The target is a bacterial DUF3887 domain-containing protein: MRQKTRSFAILVLTLLLLCGCRGNPLPVGMEEETLLKHGREAAVLLASGDYEEVLDRMREDVAAGVTVEEIQKLVIQQTDGAGVYKEIDSAMATGQSSDGETYGVAVIYCKYSKKNVLFRLAFDSDYELIGLEVRKP

The starting antibody Fv, with heavy (HC) and light (LC) chains each numbered sequentially, is: VH: QVQLQQWGAGLLKPSETLSLTCGVYGESLIGYIWSWVRQPPGKRLEWIGEITYSGITNYHPSLKSRVTISLDMSKNQFSLNLTSVTAADTAVYFCARAMEWLPYKMGPWGQGTLVTVSS VL: DIQMTQSPSFVSASVGDRVTITCRASQGVLKRLAWYQQKPGKAPKLVIYAASFLGSGVPSRFSGSGSGTEFTLTISSLQPEDFATYYCQHLYEGSSFGQGTKLEIK

Predicted starting complex, target first:
Amino acid sequence: MRQKTRSFAILVLTLLLLCGCRGNPLPVGMEEETLLKHGREAAVLLASGDYEEVLDRMREDVAAGVTVEEIQKLVIQQTDGAGVYKEIDSAMATGQSSDGETYGVAVIYCKYSKKNVLFRLAFDSDYELIGLEVRKP
Amino acid sequence: QVQLQQWGAGLLKPSETLSLTCGVYGESLIGYIWSWVRQPPGKRLEWIGEITYSGITNYHPSLKSRVTISLDMSKNQFSLNLTSVTAADTAVYFCARAMEWLPYKMGPWGQGTLVTVSS
Amino acid sequence: DIQMTQSPSFVSASVGDRVTITCRASQGVLKRLAWYQQKPGKAPKLVIYAASFLGSGVPSRFSGSGSGTEFTLTISSLQPEDFATYYCQHLYEGSSFGQGTKLEIK
Repeated sequence: MRQKTRSFAILVLTLLLLCGCRGNPLPVGMEEETLLKHGREAAVLLASGDYEEVLDRMREDVAAGVTVEEIQKLVIQQTDGAGVYKEIDSAMATGQSSDGETYGVAVIYCKYSKKNVLFRLAFDSDYELIGLEVRKP
Repeated sequence: QVQLQQWGAGLLKPSETLSLTCGVYGESLIGYIWSWVRQPPGKRLEWIGEITYSGITNYHPSLKSRVTISLDMSKNQFSLNLTSVTAADTAVYFCARAMEWLPYKMGPWGQGTLVTVSS
Repeated sequence: DIQMTQSPSFVSASVGDRVTITCRASQGVLKRLAWYQQKPGKAPKLVIYAASFLGSGVPSRFSGSGSGTEFTLTISSLQPEDFATYYCQHLYEGSSFGQGTKLEIK
């Protein structure tokens, strides 16, 4: 079956992968360390295949439109050829805005046995997951 | 505030090409899907198609052979071409922003352009 | 191609009434379903997204429900400014709109 290319990416964060010199401010009231804690937890869930737990962490309006199977397909496709998850290498935080909403993005670099994998995880001001992107750097 | 404004010729003869442009003000094209929707007089909204900011298109199957949606990143604009028009293509045409990501929704919209194809 | 069918096509109601409009999809669309209000000569305005969530600035008298193939839009206490045509839209794969429901206020 040849799939039409409306990607299953839940949020495409098209900026901010520069050298990490500077990011946009986080939403008012968001703590960077708390954001990174949520980001690391979500990245580990994705890397370990715990997609139901990832869905449970999504904000209701986002979760309403996606299935566990779609999350699984995204992760499997984007980690193809990377090997087995090993550890988180580094993490950084930045703010972003879309559609009038400001949110926090946790960028989590993970070591896999063959290639590294980048998880970009967007959270609203209540630390609910509203977007994810998975790719090889 | 994000605003979409559209322009183009509103009166066509059969077999001509419909060409409309939508300018996006107050935000970049990047990160969104850009769509065209039409509404024949007194009838329902009809989704024509869309283009992602990266250039990937998706068109309604009934129009796919005649429609082209394009981006101009330097002008922050996107356009609709519909070839070989007939009276059945008479409609108000709207441009609109769509979300590439969940939760999916459409808006803001352009002001609409009535295109009349004479018979 | 997913087809959207609305009912009723027309509603005549008084200020203060409760109005319910339904939308049926020819195949499941999860909750990738939006509702729009359109007044004559104007572009549509988002009312509900993700089946049940209010659009920005939309009064709380509007509500949506449903999943899969069956969806409803409810206006709990109709106001004069609610006179319009209402459309459902799926955003599952591509998009399409329902036929519309014209709401007239007596």

All structures and outcomes here are computed by a structure prediction model rather than measured, and real binding may differ.

## Candidate 1

What does LC Leu91→Phe do to the starting design?

It ranks better and becomes the incumbent, the design on which further mutations are made. Neither side chain keeps a steady hold on the target from this CDR-L3 position, although HC Leu102 gains contact with target Phe8. The larger ring may act indirectly by supporting nearby loops.

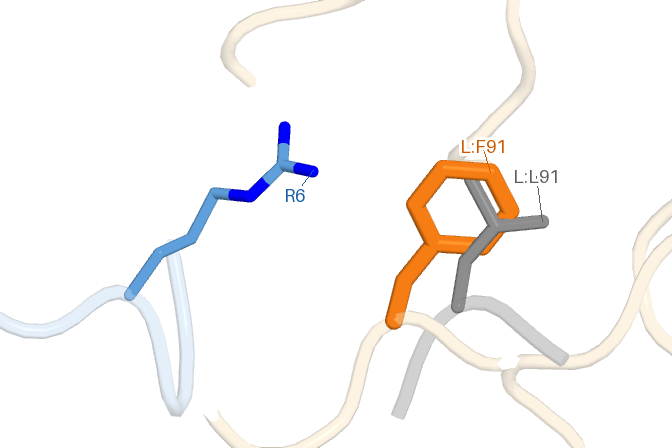
LC Leu91→Phe is shown with target Arg6, with the old side chain gray, the new one orange and the target blue. Here and below, any dashes link polar atoms that lie close in one sampled model; some don't hold up in repeat predictions, and the text doesn't count them.

## Candidate 2

How does LC Lys31→Ile fare in CDR-L1?

It ranks far worse, so lysine stays. The lysine rests against target Ala64, whereas with isoleucine the complex cannot be placed reliably. A branched, nonpolar side chain may fit poorly where a flexible one can lie along the helix with its charge in water.

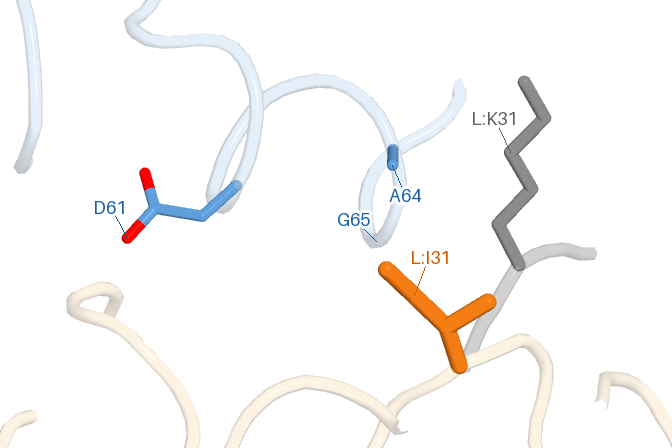
LC Lys31→Ile is shown with target Asp61, Ala64 and Gly65.

## Candidate 3

What follows from LC Phe91→His?

Binding is predicted to weaken sharply, and phenylalanine is kept. Neither ring steadily touches the target, yet the binder shifts. HC Leu102 loses target Phe8 and Gly65, and HC Pro103 loses target Asp61, while HC Tyr32 gains a hydrogen bond to target Ser98. Since leucine and phenylalanine are both nonpolar, this position may provide hydrophobic support for CDR-H3.

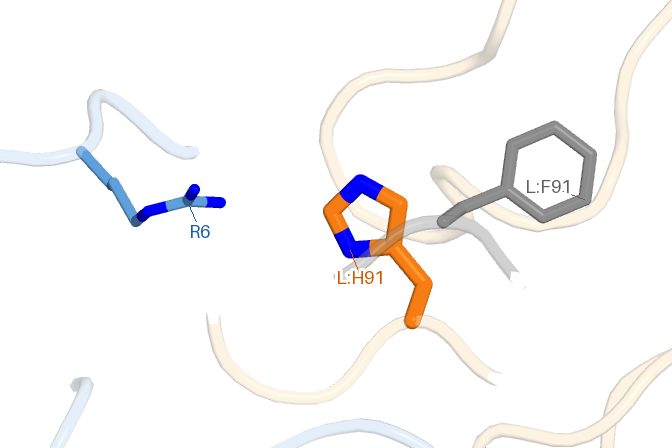
LC Phe91→His appears with target Arg6.

## Candidate 4

How do LC Leu30→Ile and LC Ser52→Ala rank together?

They rank higher, and both join the incumbent. In CDR-L1, leucine touches target Thr67, while isoleucine also reaches target Gly65, perhaps because branching nearer the backbone suits this surface. LC position 52, in CDR-L2, makes no lasting contact either way. This comparison alone cannot divide the credit.

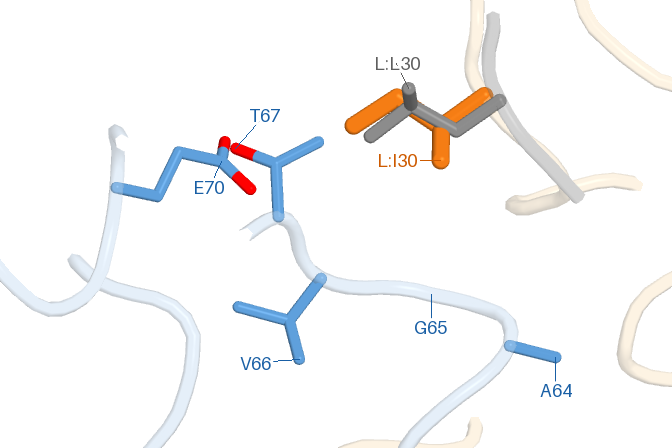
LC Leu30→Ile is drawn with target Gly65, Thr67 and their neighbours.

## Candidate 5

What is the effect of HC Gly31→Ser with LC Tyr49→Ser?

The pair is computed to be strongly unfavorable and is dropped. LC Tyr49, a framework residue, lies against target Asp61 and hydrogen-bonds to it. Serine does neither, and LC Ile30 also loses target Gly65. HC position 31, in CDR-H1, has no stable contact before or after, so the missing tyrosine is the likelier cause.

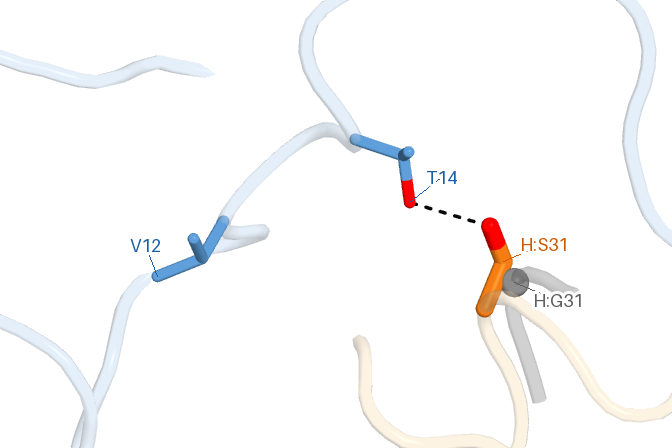
HC Gly31→Ser is shown with target Val12 and Thr14.

## Candidate 6

Where does HC Tyr104→Phe, in CDR-H3, rank?

It ranks about level with the incumbent, which keeps its tyrosine. Tyrosine only grazes target Arg6, Ser7 and Phe8, while phenylalanine settles against that arginine. The hydroxyl seems to matter little in this pose.

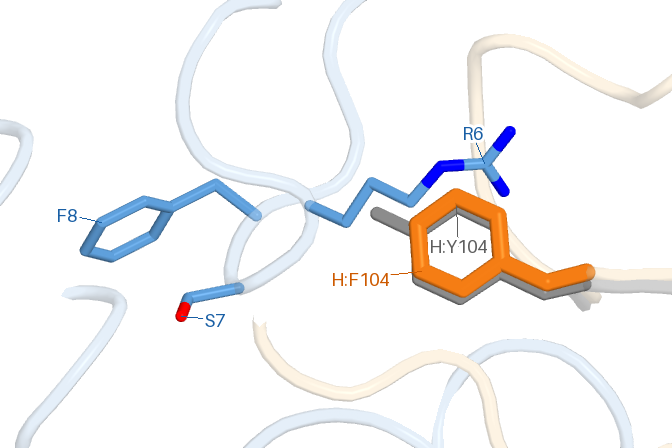
HC Tyr104→Phe appears with target Arg6, Ser7 and Phe8.

## Candidate 7

What happens with LC Ile30→Leu, leaving LC Ala52 in place?

The reversal ranks lower, so isoleucine remains. Leucine holds target Thr67 but gives up target Gly65, and a new contact between HC Ile56 and target Lys4 does not compensate. This isolates a predicted benefit of LC Ile30, probably one of shape, since the two residues are isomers.

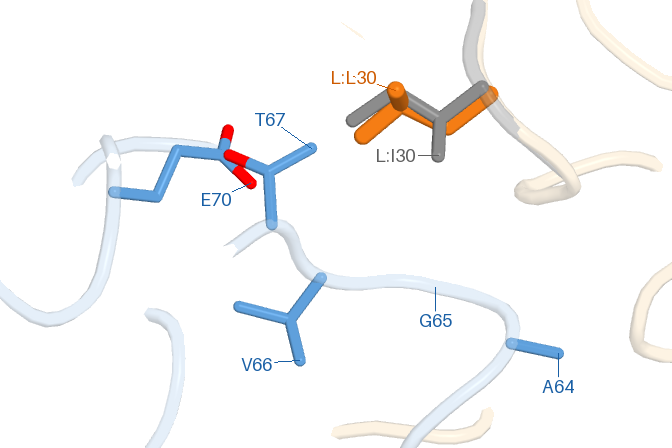
LC Ile30→Leu is drawn with target Gly65, Thr67 and their neighbours.

## Candidate 8

How does LC Tyr49→Ser fare alone?

It ranks far worse and is discarded. With the tyrosine's packing and hydrogen bond to target Asp61 removed, no dependable arrangement of the complex emerges. The mutation is thus damaging without any HC change. Serine has a hydroxyl too, but is presumably too short to deliver it to the carboxylate.

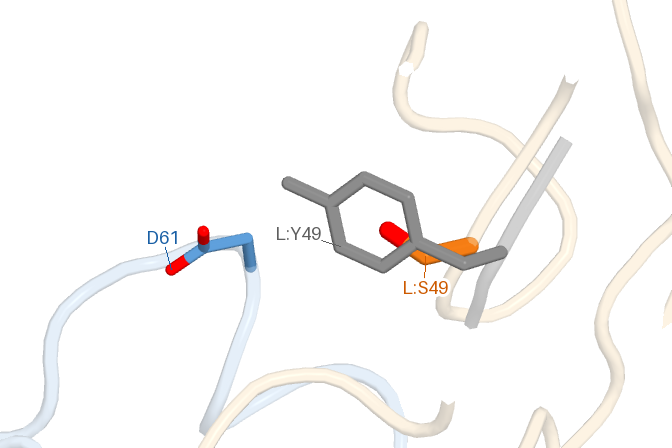
LC Tyr49→Ser is shown with target Asp61.

## Candidate 9

What about HC Gly31→Arg with LC Tyr49→Lys?

This pair is predicted to weaken binding, and neither mutation is kept. Arginine reaches target Leu16 and Gln96, which glycine does not, and HC Tyr32 gains a hydrogen bond to target Ser98. Lysine, however, only brushes target Asp61. An opposite charge appears to be a poor substitute for tyrosine's well-placed ring and hydroxyl, though the arginine's share is unknown.

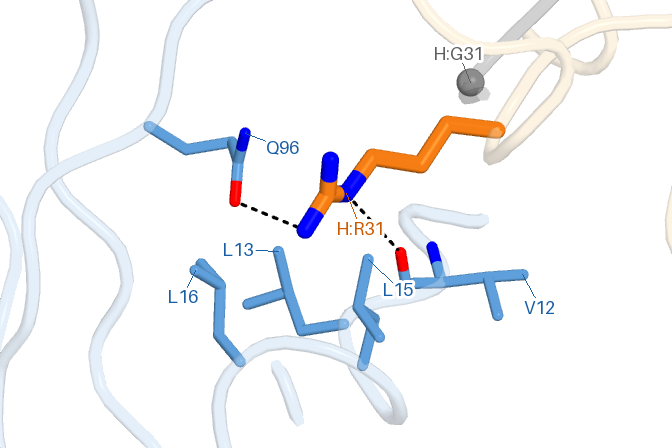
HC Gly31→Arg appears with target Val12, Leu13, Leu15, Leu16 and Gln96.

## Candidate 10

How do HC Tyr104→Leu and LC Arg32→Tyr compare with the incumbent?

They rank far lower, and the incumbent stands. LC Arg32 lies against target Gly65, hydrogen-bonds to its backbone and forms a salt bridge with target Glu70, while HC Tyr104 only skims the target. The mutant has no reliable pose. Tyrosine cannot supply the salt bridge, which plausibly matters, but neither mutation is isolated.

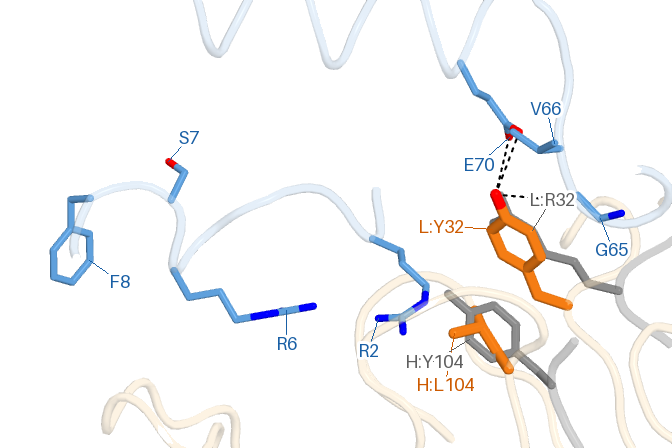
LC Arg32→Tyr and HC Tyr104→Leu are shown with target residues including Arg6, Phe8, Gly65 and Glu70.

## Candidate 11

What do HC Glu100→Trp and HC Trp101→Val do in CDR-H3?

Together they are computed to be highly unfavorable, so both are rejected. HC Trp101 covers target Ala9, Ile10 and Leu11, whereas valine holds nothing steadily. The new tryptophan merely trades glutamate's glancing contact with target Arg6 for one with target Leu11. HC Ile33 also loses target Arg6, and HC Leu102 loses target Gly65. The large ring apparently cannot do the same job from the adjacent position.

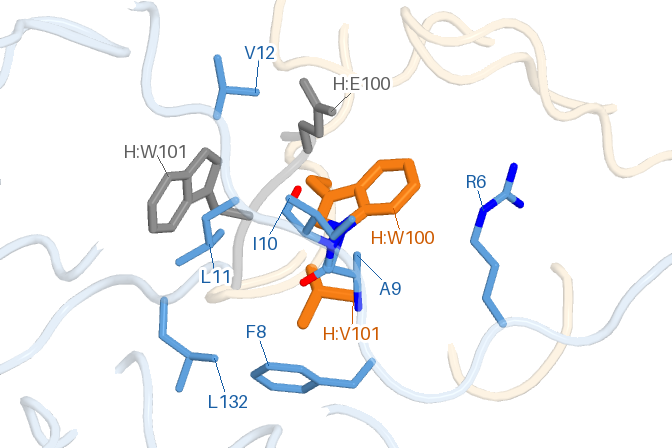
HC Glu100→Trp and HC Trp101→Val are drawn with target residues including Arg6, Ala9, Ile10 and Leu11.

## Candidate 12

What results from HC Gly31→Pro with HC Met99→Pro?

Binding is predicted to strengthen, and both prolines enter the incumbent. HC Pro31 meets target Gln96 and Ser98, where glycine has no steady partner, and HC Pro99 preserves methionine's contact with target Asp99.

The binder also repositions. HC Trp101 leaves target Ile10 and Leu11 to hydrogen-bond with target Tyr103 and rest on target Leu132. HC Leu102 gains target Asp61, while HC Ile33 releases target Arg6. Proline restricts the backbone and may hold these loops in shapes that suit the target's strands, but neither mutation can be credited alone.

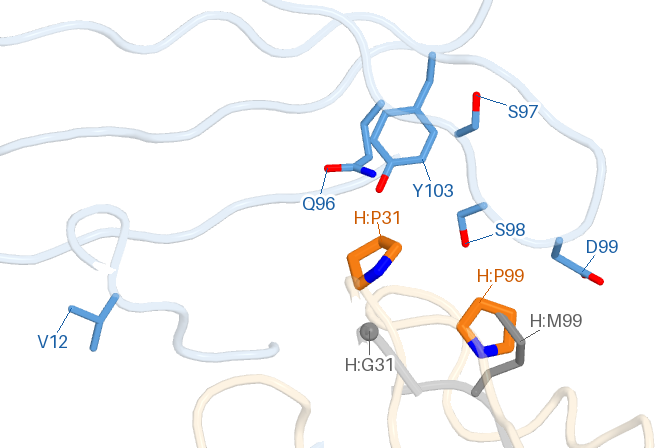
HC Gly31→Pro and HC Met99→Pro appear with target residues including Gln96, Ser98, Asp99 and Tyr103.

## Candidate 13

Where do HC Tyr53→Trp and HC Pro99→Leu leave the design?

It ranks far worse, and the incumbent is unchanged. In CDR-H2, tyrosine's faint contact with target Arg120 gives way to tryptophan lying on target Thr14. Leucine still touches target Asp99, but the pose moves, separating HC Pro31 from target Gln96 and Ser98, and HC Trp101 from target Leu132. Added bulk, lost rigidity or both could be responsible.

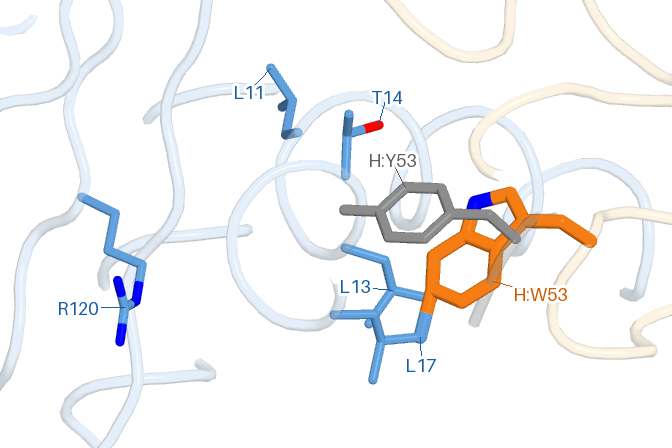
HC Tyr53→Trp is shown with target Leu11, Leu13, Thr14, Leu17 and Arg120.

## Candidate 14

How does HC Asn58→Arg fare alongside HC Lys105→Phe?

Predicted binding weakens greatly, so neither is carried forward. Arginine gives a previously unengaged CDR-H2 position contact with target Arg6, but phenylalanine scarcely reaches target Asp99, lysine's salt-bridge partner. As the binder shifts, CDR-H3 picks up contacts at target Ile10, Asp61 and Gly65. Meanwhile HC Pro31, Pro99 and Trp101 lose target Ser98, Asp99 and Leu132, respectively. The lost charge pair is a plausible cause.

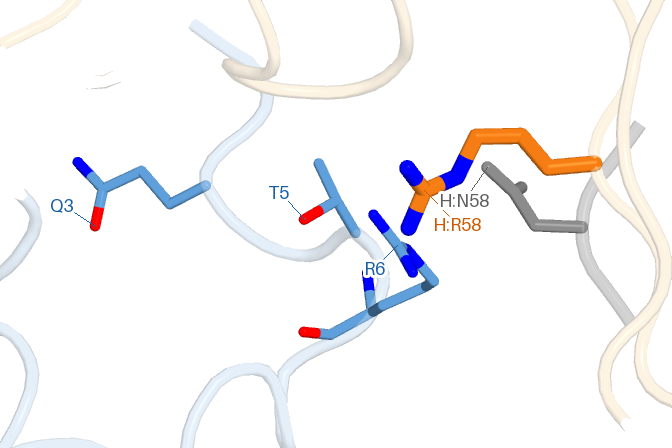
HC Asn58→Arg is drawn with target Gln3, Thr5 and Arg6.

## Candidate 15

What comes of HC Tyr32→Trp with HC Asn58→Asp?

This candidate ranks much lower and is set aside. Tryptophan still lies against target Ser98 and Asp99 but lacks tyrosine's hydrogen bond to the latter's backbone. In the altered pose, HC Arg97 loses its packing against target Asp99, and HC Trp101 loses target Leu132. The hydrogen bond may help align the binder, although an effect of the new charge at HC position 58, which remains unengaged, cannot be excluded.

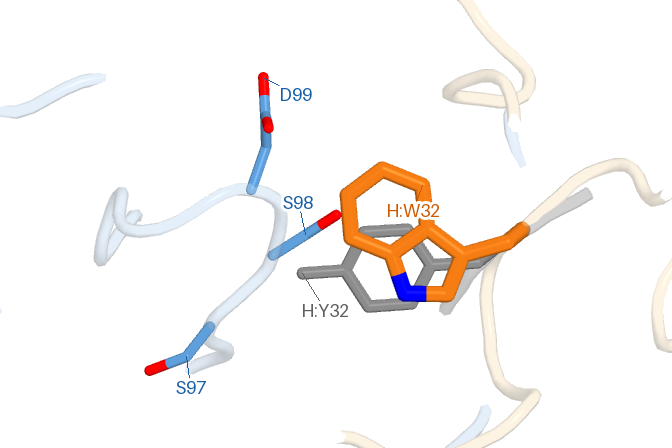
HC Tyr32→Trp appears with target Ser97, Ser98 and Asp99.

## Candidate 16

How do HC Pro103→Gly and LC Ala50→Thr rank?

They rank far worse, and the incumbent holds. Alanine only grazes target Asp61 and Ala64, whereas threonine hydrogen-bonds to the former's backbone and presses against the latter. Glycine brushes target Asp61 and Val62, where proline has no steady contact.

The pose shifts, moving HC Tyr32's hydrogen bond from the backbone of target Asp99 to that of target Ser97. HC Leu102 gains target Ser98 and Ile130, but HC Pro31 loses target Ser98 and HC Pro99 loses target Asp99. A looser CDR-H3 or crowding by threonine may disturb the fit.

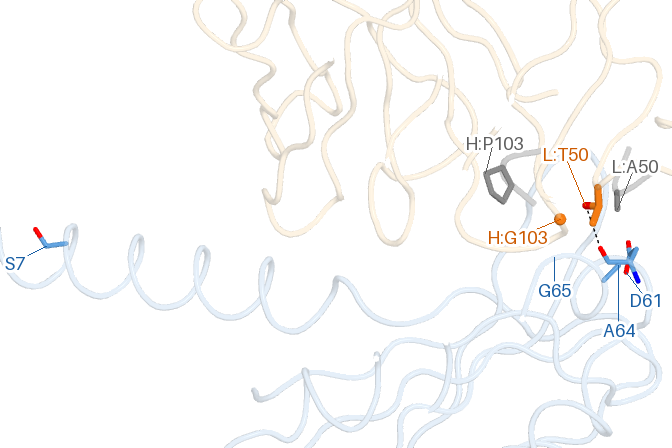
LC Ala50→Thr and HC Pro103→Gly are shown with target Ser7, Asp61, Ala64 and Gly65.

## The resulting design

Candidate 12 is the best overall and ranks far better than the start, with a confidently predicted interface. It carries HC Gly31→Pro, HC Met99→Pro, LC Leu30→Ile, LC Ser52→Ala and LC Leu91→Phe.

Its sequence is: VH: QVQLQQWGAGLLKPSETLSLTCGVYGESLIPYIWSWVRQPPGKRLEWIGEITYSGITNYHPSLKSRVTISLDMSKNQFSLNLTSVTAADTAVYFCARAPEWLPYKMGPWGQGTLVTVSS VL: DIQMTQSPSFVSASVGDRVTITCRASQGVIKRLAWYQQKPGKAPKLVIYAAAFLGSGVPSRFSGSGSGTEFTLTISSLQPEDFATYYCQHFYEGSSFGQGTKLEIK

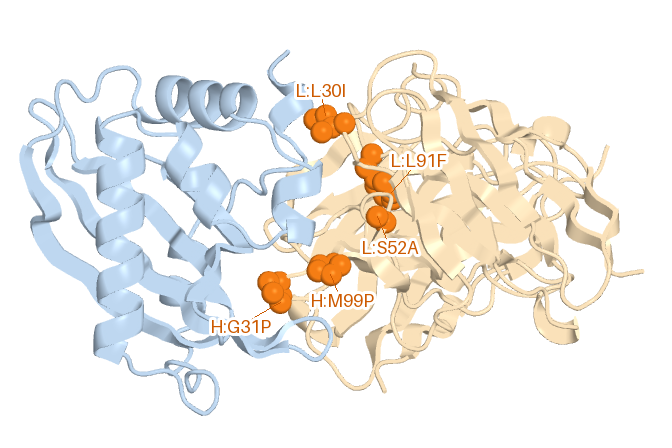
The final complex is shown with the target pale blue, the binder pale orange and the mutated side chains as orange spheres.

What does this target want from a binder?

Along the target's helices, the predictions favor LC Tyr49 hydrogen-bonding to target Asp61, with aromatic LC Phe53 alongside. They also favor branched LC Ile30 at target Thr67, flexible LC Lys31 at target Ala64, and positive LC Arg32 spanning target Gly65 and Glu70.

Around target Asp99, the favored design supplies positive charges from HC Arg97 and Lys105, a hydrogen bond from HC Tyr32, and the prolines at HC positions 31 and 99. HC Glu100 pairs with target Arg120, while the large ring of HC Trp101 sits among target Tyr103, Arg120, Ala122 and Ile130 to Leu132. In this pose HC Leu102 rests on target Asp61 and Val62, and HC Tyr104 hydrogen-bonds to their backbone.

The predictions argue against serine at LC position 49, isoleucine at LC position 31 and histidine in place of hydrophobic LC Phe91. Less directly, the paired mutations warn against removing the salt bridges, shrinking HC Trp101 or loosening CDR-H3, even when new contacts appear in exchange.